# Side-chain swaps in a nanobody designed against a Mesorhizobium NIPSNAP protein

The target is a NIPSNAP domain-containing protein from an unclassified Mesorhizobium: MTGVVVIQIHHLRSGAEADFAGNFETDAVPVLIGASGRLLGAFITEHAENSFPRLPVRLSENVFIAVTGFDSPEAHASYEAAVAASPQWQAADVTWRTETLRLTPTSQSLLR

The starting binder is a 125-residue nanobody: QVQLVESGGGSVQAGGSLRLSCAASGYTSGISIMGWFRQAPGKEREGVAALSVKKGSTYYADSVKGRFTVSLDNAKNTVYLQMNSLKPEDTALYYCAAYEIPFRGGVMRLGKEYWGQGTQVTVSA

The predicted pose of the binder on its target:
Amino acid sequence: MTGVVVIQIHHLRSGAEADFAGNFETDAVPVLIGASGRLLGAFITEHAENSFPRLPVRLSENVFIAVTGFDSPEAHASYEAAVAASPQWQAADVTWRTETLRLTPTSQSLLR
Amino acid sequence: QVQLVESGGGSVQAGGSLRLSCAASGYTSGISIMGWFRQAPGKEREGVAALSVKKGSTYYADSVKGRFTVSLDNAKNTVYLQMNSLKPEDTALYYCAAYEIPFRGGVMRLGKEYWGQGTQVTVSA
């Protein structure tokens, strides 16, 4: 059972999505797992450039979203400090905005 | 469909060393992260060390930095944990874990985690 859920939305410059996702996997996820965090989900914007017909839902922004879980707010803070100190994880070069939401789930909120 | 088997645990006096091994078998080509966790009696499981299979980037818990080293033998699909300067506080059941990449192309795929059965490490004062 996870004490907190964190949603982090990175807004990326155009074209950076695949490289960002790869670097997250190689450079951030080891820190996450080592800090006793769990990766609950990860998402990137899908742009269906040569598709016909086009997808019915489009995002106007290039985003990478990570959904992570931690046993406590303190564990989340430890992860944030470790990833900020990591010389390998350099998210700032390709992001222009990052939003972080930290949620304390209840059984009712998880079911909705 | 990945199986992880740990070995190398045992009893040692404080200040000693042990090397744990974790052999991965099955469809291992999708594994992107391997790591070590431990759980002492009455405590929650905690991460000890992890590495990226593709890039070799490593992570260590603060409590083991400078004493433990994680490494990978790609030819044998085996990850190691070299534990030096062991302390009684390192006594725990040590688990190997492996993790697959969870997504492709904007369509979410839940990642898969694989766990070994654990190997006991006991450090006497």
């Amino acid at each position: 059972m996870t004490g907190v859920v964190v949603i982090q939305i990175h807004h990326l410059r155009s074209g950076a999505e695949a490289d960002f996702a790869g670097n997250f996997e190689t450079d951030a996820v080891p820190v996450l797992i080592g800090a006793s965090g769990r990766l609950l989900g990860a998402f990137i914007t899908e742009h269906a450039e040569n598709s016909f017909p086009r997808l019915p839902v489009r995002l106007s922004e290039n985003v990478f979203i990570a959904v992570t879980g931690f046993d406590s707010p303190e564990a989340h803070a430890s992860y944030e400090a470790a990833v900020a100190a990591s010389p390998q994880w350099q998210a700032a070069d390709v992001t222009w905005r990052t939003e972080t939401l930290r949620l304390t789930p209840t059984s009712q909120s998880l079911l909705r | 469909q990945v199986q992880l088997v740990e070995s190398g645990g045992g009893s040692v006096q404080a200040g000693g060393s042990l090397r744990l091994s974790c052999a991965a078998s099955g469809y291992t080509s999708g594994i992107s992260i391997m790591g070590w966790f431990r759980q002492a009696p009455g405590k929650e499981r905690e991460g000890v060390a992890a590495l990226s299979v593709k890039k070799g980037s490593t992570y260590y818990a603060d409590s083991v930095k400078g004493r433990f080293t994680v490494s990978l033998d790609n030819a044998k699909n085996t990850v190691y944990l070299q534990m030096n300067s062991l302390k009684p506080e390192d006594t725990a059941l040590y688990y190997c874990a492996a993790y697959e990449i969870p997504f492709r192309g904007g369509v979410m795929r839940l990642g898969k985690e694989y766990w070994g059965q654990g190997t006991q490490v006991t450090v006497s004062a």

Residues are numbered sequentially along each chain, not by an antibody scheme. All structures and outcomes here are predictions, and real binding may differ.

The site has a helical part and a strand part. On the helical side, target E25, T26 and D27 form a polar, acidic patch that meets CDR1 and CDR2, while target V29, P30, V31, I33 and G34 offer a nonpolar surface. CDR3 reaches across to the strand at target A42 and F43. Each variant is compared with the incumbent, the best design so far.

## 1. T58S and G111P

With T58S and G111P, the modelled complex seems more tightly bound. Binder position 58 makes no stable contact either way. In CDR3, proline rests against target L39 and L40, where glycine had no steady partner, although binder S57 loses its hydrogen bond to target D27. Added nonpolar contact and a stiffer loop may explain the gain, but neither swap is tested alone. Both are carried forward.

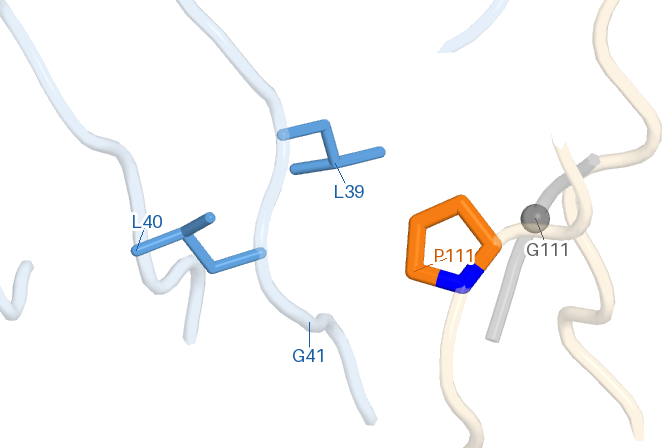
G111P beside target L39, L40 and G41, with the old side chain in gray, the new one in orange and target residues in blue. Dashes in these pictures mark polar contacts in a single prediction; some don't hold up in repeat predictions, and the text doesn't count them.

## 2. A50S

If A50S is applied, binding is expected to stay about flat. In CDR2, serine keeps alanine's contacts with target P30 and I33 and adds a hydrogen bond to the P30 backbone. That bond may only repay the cost of taking a hydroxyl out of water. The incumbent stays.

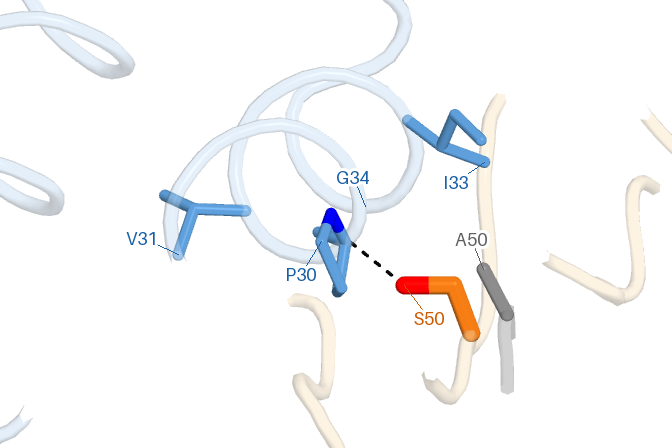
A50S beside target P30, V31, I33 and G34.

## 3. S32A and F103L

According to the model, S32A with F103L leaves binding essentially unaffected. In CDR1, alanine still touches target E25 but cannot make serine's hydrogen bond. In CDR3, leucine keeps target A21 and A42 and loses F64. Neither lost contact appears essential, and the swaps are not kept.

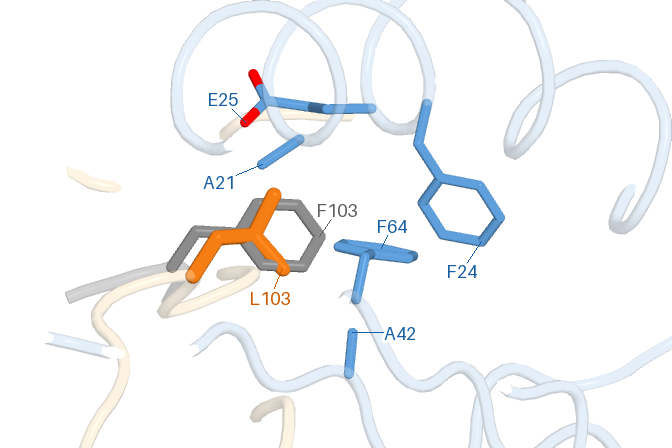
F103L near target A21, A42 and F64.

## 4. A50K and L110F

With A50K and L110F, the complex is predicted to be far more loosely bound. In the incumbent, binder A50 lies against target P30 and I33, and binder L110 grazes target L40. The variant cannot be placed reliably, so its contacts are unknown. A charge on that nonpolar surface is a plausible cost, but the phenylalanine could also contribute. Both are dropped.

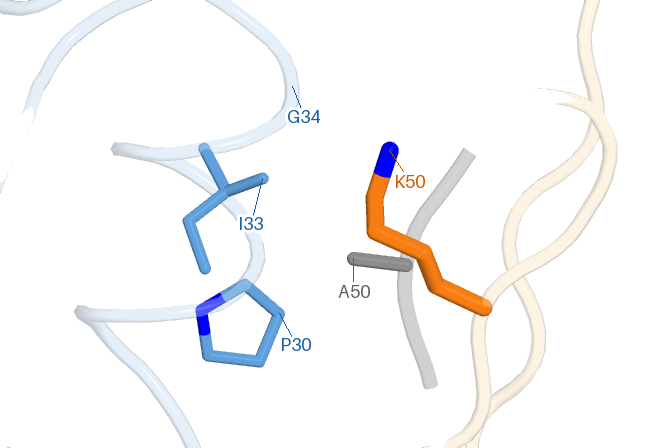
A50K with target P30, I33 and G34.

## 5. S52N

If S52N is applied, predicted binding goes down. Binder S52 in CDR2 sits against target T26, and the model finds no dependable arrangement with asparagine. The larger amide may not fit there, so serine stays.

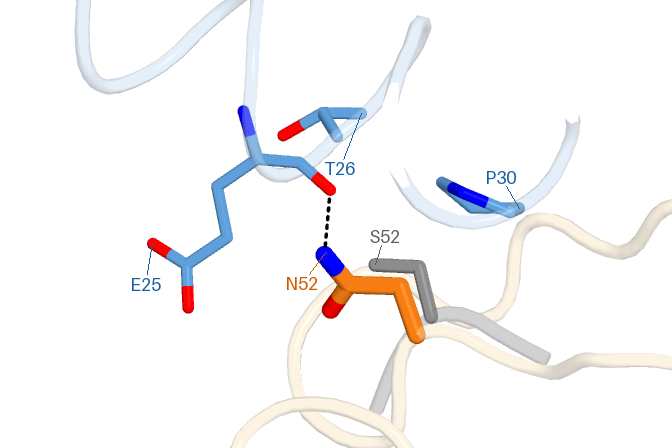
S52N with target E25, T26 and P30.

## 6. K55L and P111G

According to the model, K55L with P111G greatly decreases binding. Binder K55 makes a hydrogen bond to target T26 and a salt bridge to D27, neither possible for a leucine side chain. Glycine removes the proline ring that lay on target L39 and L40. The variant's placement is uncertain, and the loss cannot be divided between the swaps. Neither is kept.

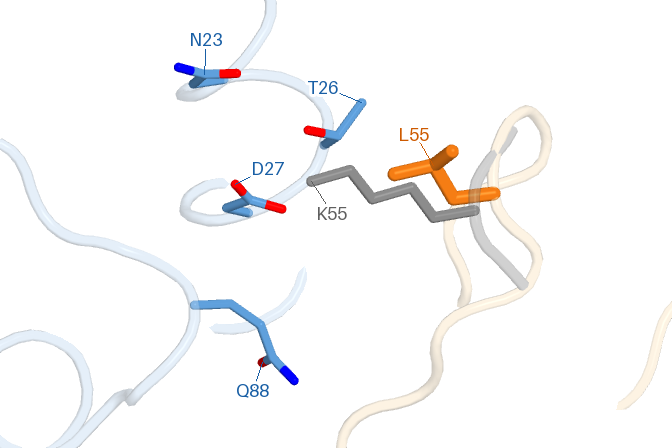
K55L with target N23, T26, D27 and Q88.

## 7. L110T

With L110T, the modelled complex seems more tightly bound. Leucine only brushed target L40, whereas threonine hydrogen-bonds to its backbone. Backbone hydrogen bonds also appear from binder G106 to target I44 and from binder R109 to target A42, while binder P111 loses contact with L40. The small, β-branched threonine probably helps CDR3 line up along the target strand. This variant becomes the incumbent.

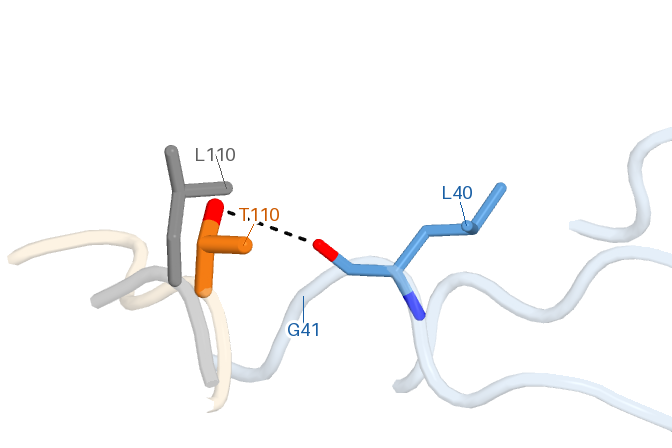
L110T beside target L40 and G41.

## 8. K55Y and M108V

If K55Y and M108V are applied, binding is expected to fall sharply. Tyrosine cannot replace the salt bridge from binder K55 to target D27. Valine is shorter than binder M108, which spans target G41, A42, F43, I65 and V67. Either change could matter, and no reliable bound structure emerges to show which. The incumbent stands.

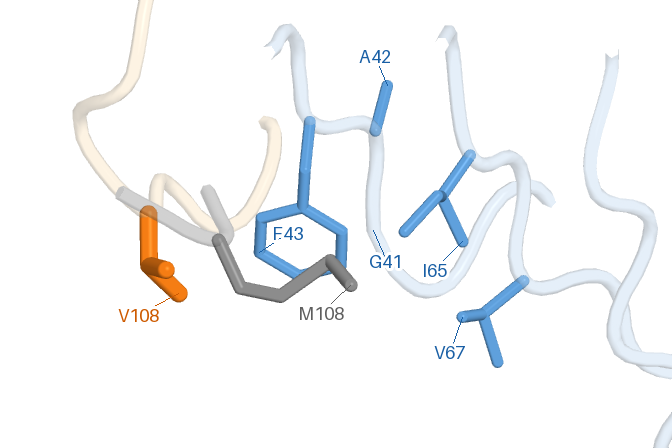
M108V with target G41, A42, F43, I65 and V67.

## 9. A50M

According to the model, A50M greatly increases binding. Methionine keeps the contacts with target P30 and I33 and extends to G34. Nearby, binder S57 regains its hydrogen bond to target D27 and touches Q88, and binder K55 settles against D27. Binder E44 no longer lies near the like-charged target D71, though a hydrogen bond from binder G47 to target S36 is lost.

A long, uncharged side chain seems to cover this nonpolar surface better than alanine. That would fit serine, which adds little reach, and lysine, which brings length together with a charge. A50M is carried forward.

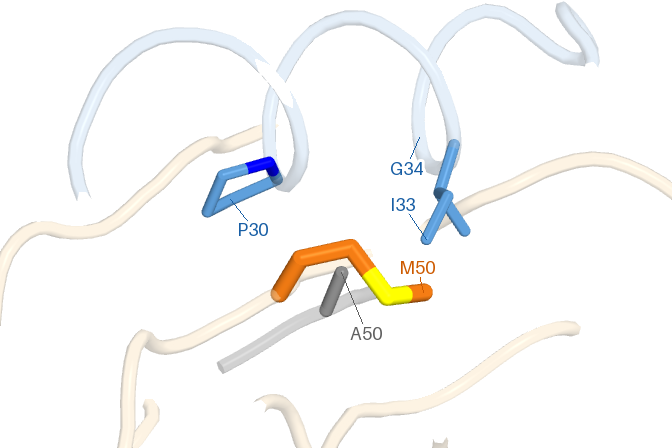
A50M beside target P30, I33 and G34.

## 10. S32D and G106D

With S32D and G106D, the modelled complex seems about as tightly bound. Binder D32 loses serine's hydrogen bond and puts a negative charge near target E25. Binder D106 keeps the backbone bond to target I44 and leans on that residue, but sits near the acidic target E46. Water may soften these repulsions, or the added packing may offset them. Neither swap is kept.

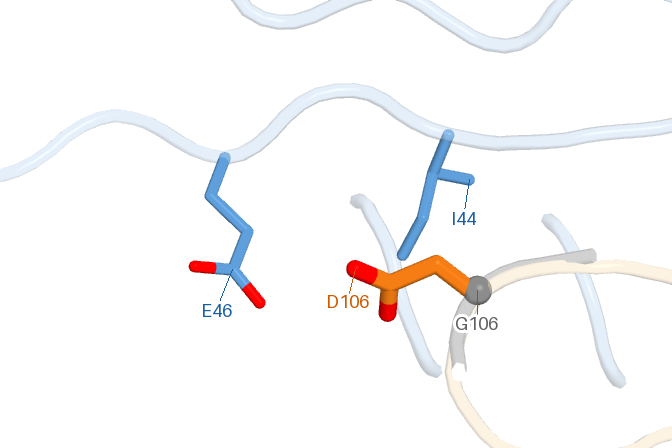
G106D beside target I44 and E46.

## 11. I33V

If I33V is applied to the binder, predicted binding stays roughly level. This CDR1 residue trades contact with target V29 for target I33 while keeping P30. The helix apparently accepts either branched nonpolar side chain, and the incumbent is unchanged.

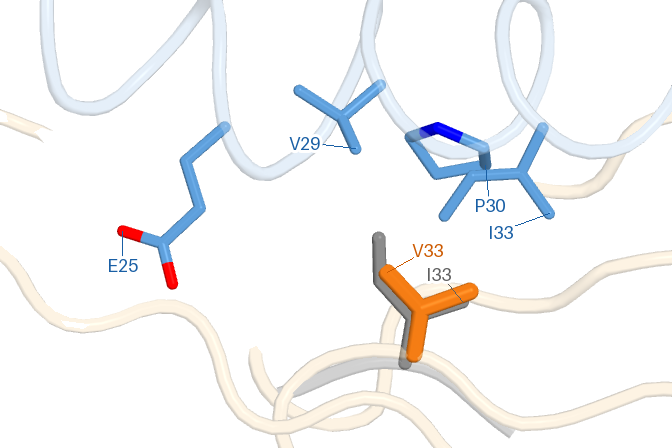
Binder I33V near target V29, P30 and I33.

## 12. I33R and R109E

According to the model, I33R with R109E greatly decreases binding. Binder I33 rests on target V29 and P30, while binder R109 only skims target L39. The variant has no trustworthy placement. A bulky, charged arginine probably suits the nonpolar helix poorly, but the charge reversal in CDR3 may share the blame. Both are dropped.

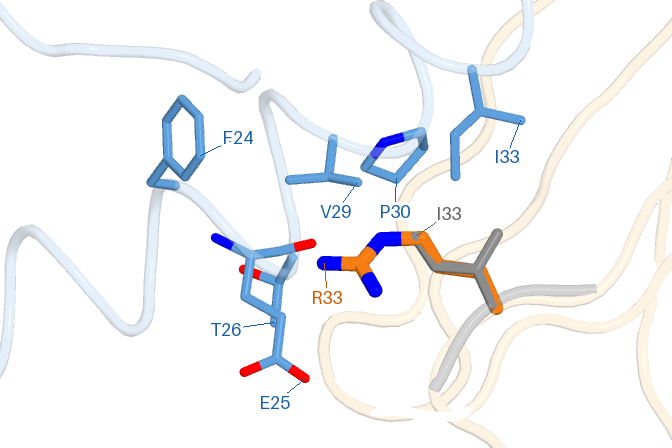
Binder I33R, laid onto the incumbent's pose, with target V29, P30 and I33.

## 13. G106Y

With G106Y, the predicted complex seems about as tightly bound as before. Tyrosine preserves the backbone hydrogen bond to target I44 and adds contact with E46. As with aspartate, the side chain appears to matter little while the backbone bond persists. Glycine stays.

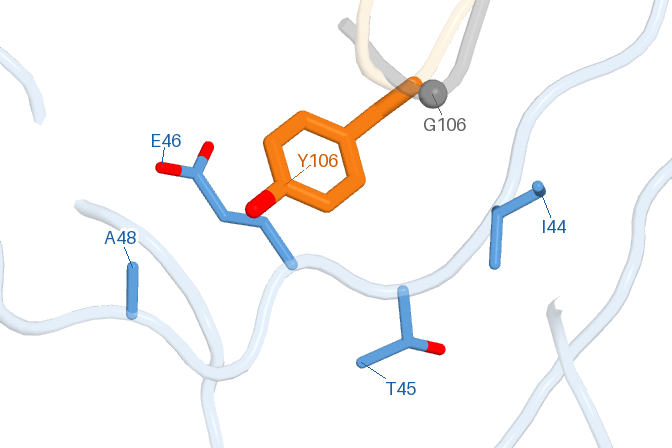
G106Y near target I44, T45 and E46.

## 14. Y59V and M108V

If Y59V and M108V are applied, binding is expected to drop steeply. Binder position 59 shifts from target V31 and G34 to P30 and V31. Binder V108 retains the backbone bond and packing at target A42 but loses methionine's contacts with F24 and L39. Hydrogen bonds from binder S57 to target D27 and from binder T110 to target L39 also disappear.

Shorter side chains probably leave both parts of the site less well covered. Both variants containing M108V fare poorly, but neither isolates it. The incumbent stands.

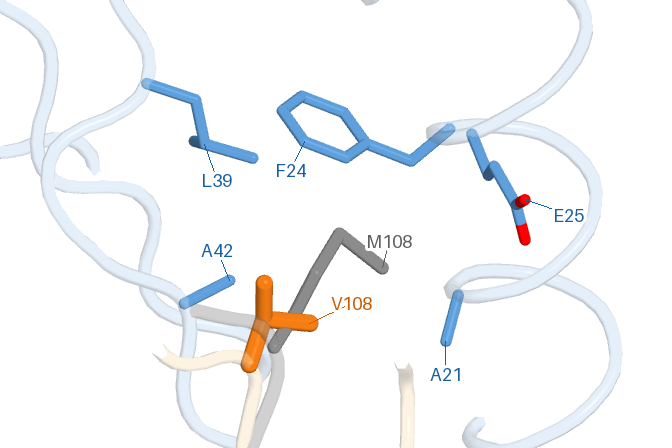
M108V near target F24, L39 and A42.

## 15. S57G and P111S

According to the model, S57G with P111S decreases binding. Glycine gives up the hydrogen bond to target D27 and the contact with Q88, and serine gives up proline's contact with target L39. Hydrogen bonds from binder S32 to target E25 and from binder G106 to target I44 are also lost. New packing by binder I33 and F103 apparently does not compensate. The swaps' effects cannot be separated, and neither is kept.

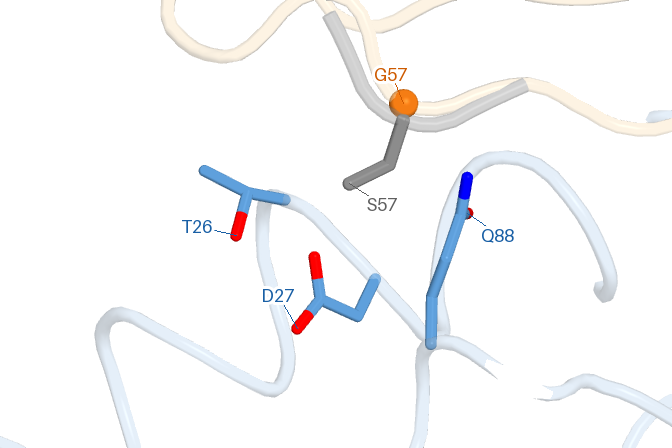
S57G near target T26, D27 and Q88.

## 16. Y99L

With Y99L, the modelled complex seems more loosely bound. In CDR3, leucine still touches target I33, as tyrosine did, but binder M50 loses its own contact with that residue. The aromatic ring may help organize the nonpolar cluster around it. Tyrosine stays.

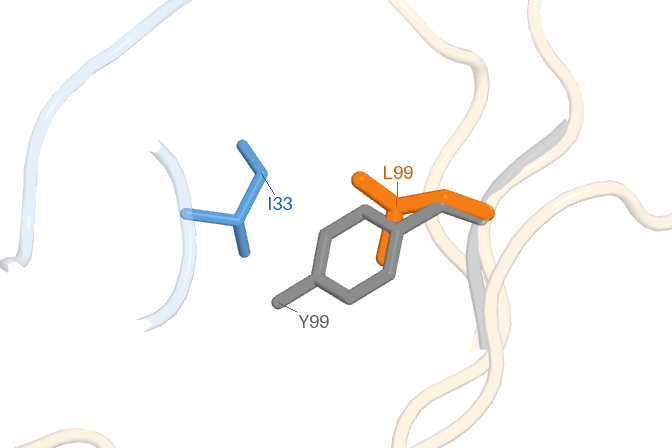
Y99L beside target I33.

## The final design and what the target favors

The best design is variant 9, which carries A50M, T58S, L110T and G111P and is predicted to bind far better than the start: QVQLVESGGGSVQAGGSLRLSCAASGYTSGISIMGWFRQAPGKEREGVAMLSVKKGSSYYADSVKGRFTVSLDNAKNTVYLQMNSLKPEDTALYYCAAYEIPFRGGVMRTPKEYWGQGTQVTVSA

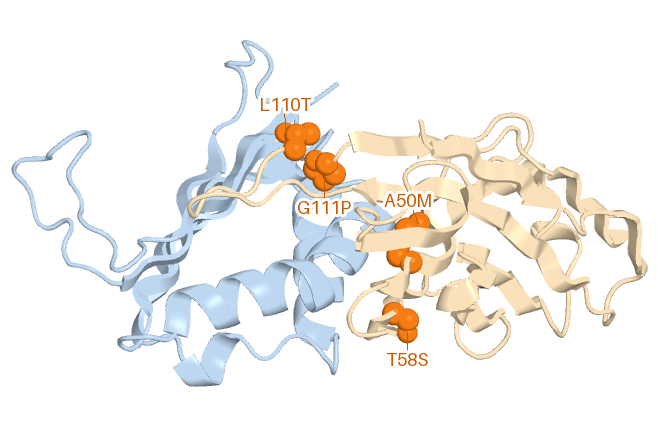
The final complex, with the target in pale blue, the binder in pale orange and the side chains that differ from the start as orange spheres.

The predictions favor a binder that covers the nonpolar helix and pairs its CDR3 backbone with the neighboring strand. The clearest evidence comes from single swaps. Binder position 50 benefits from a long, nonpolar methionine over target P30, I33 and G34, and position 110 from a threonine that bonds to the strand backbone. Tyrosine is preferred to leucine at 99, and serine to asparagine at 52.

Paired swaps suggest, less firmly, keeping the binder's positive K55 and hydrogen-bonding S57 facing target D27, its large Y59 on the helix, and its M108 and P111 on the strand. Binder positions 32 and 106 appear tolerant, as do 33 and 103 for slightly smaller nonpolar residues.

The predictions disfavor variants that place a charge at binder 33 or 50, remove the lysine at 55, or shorten 59 and 108 together. An extra hydrogen bond or peripheral contact does not by itself ensure better predicted binding.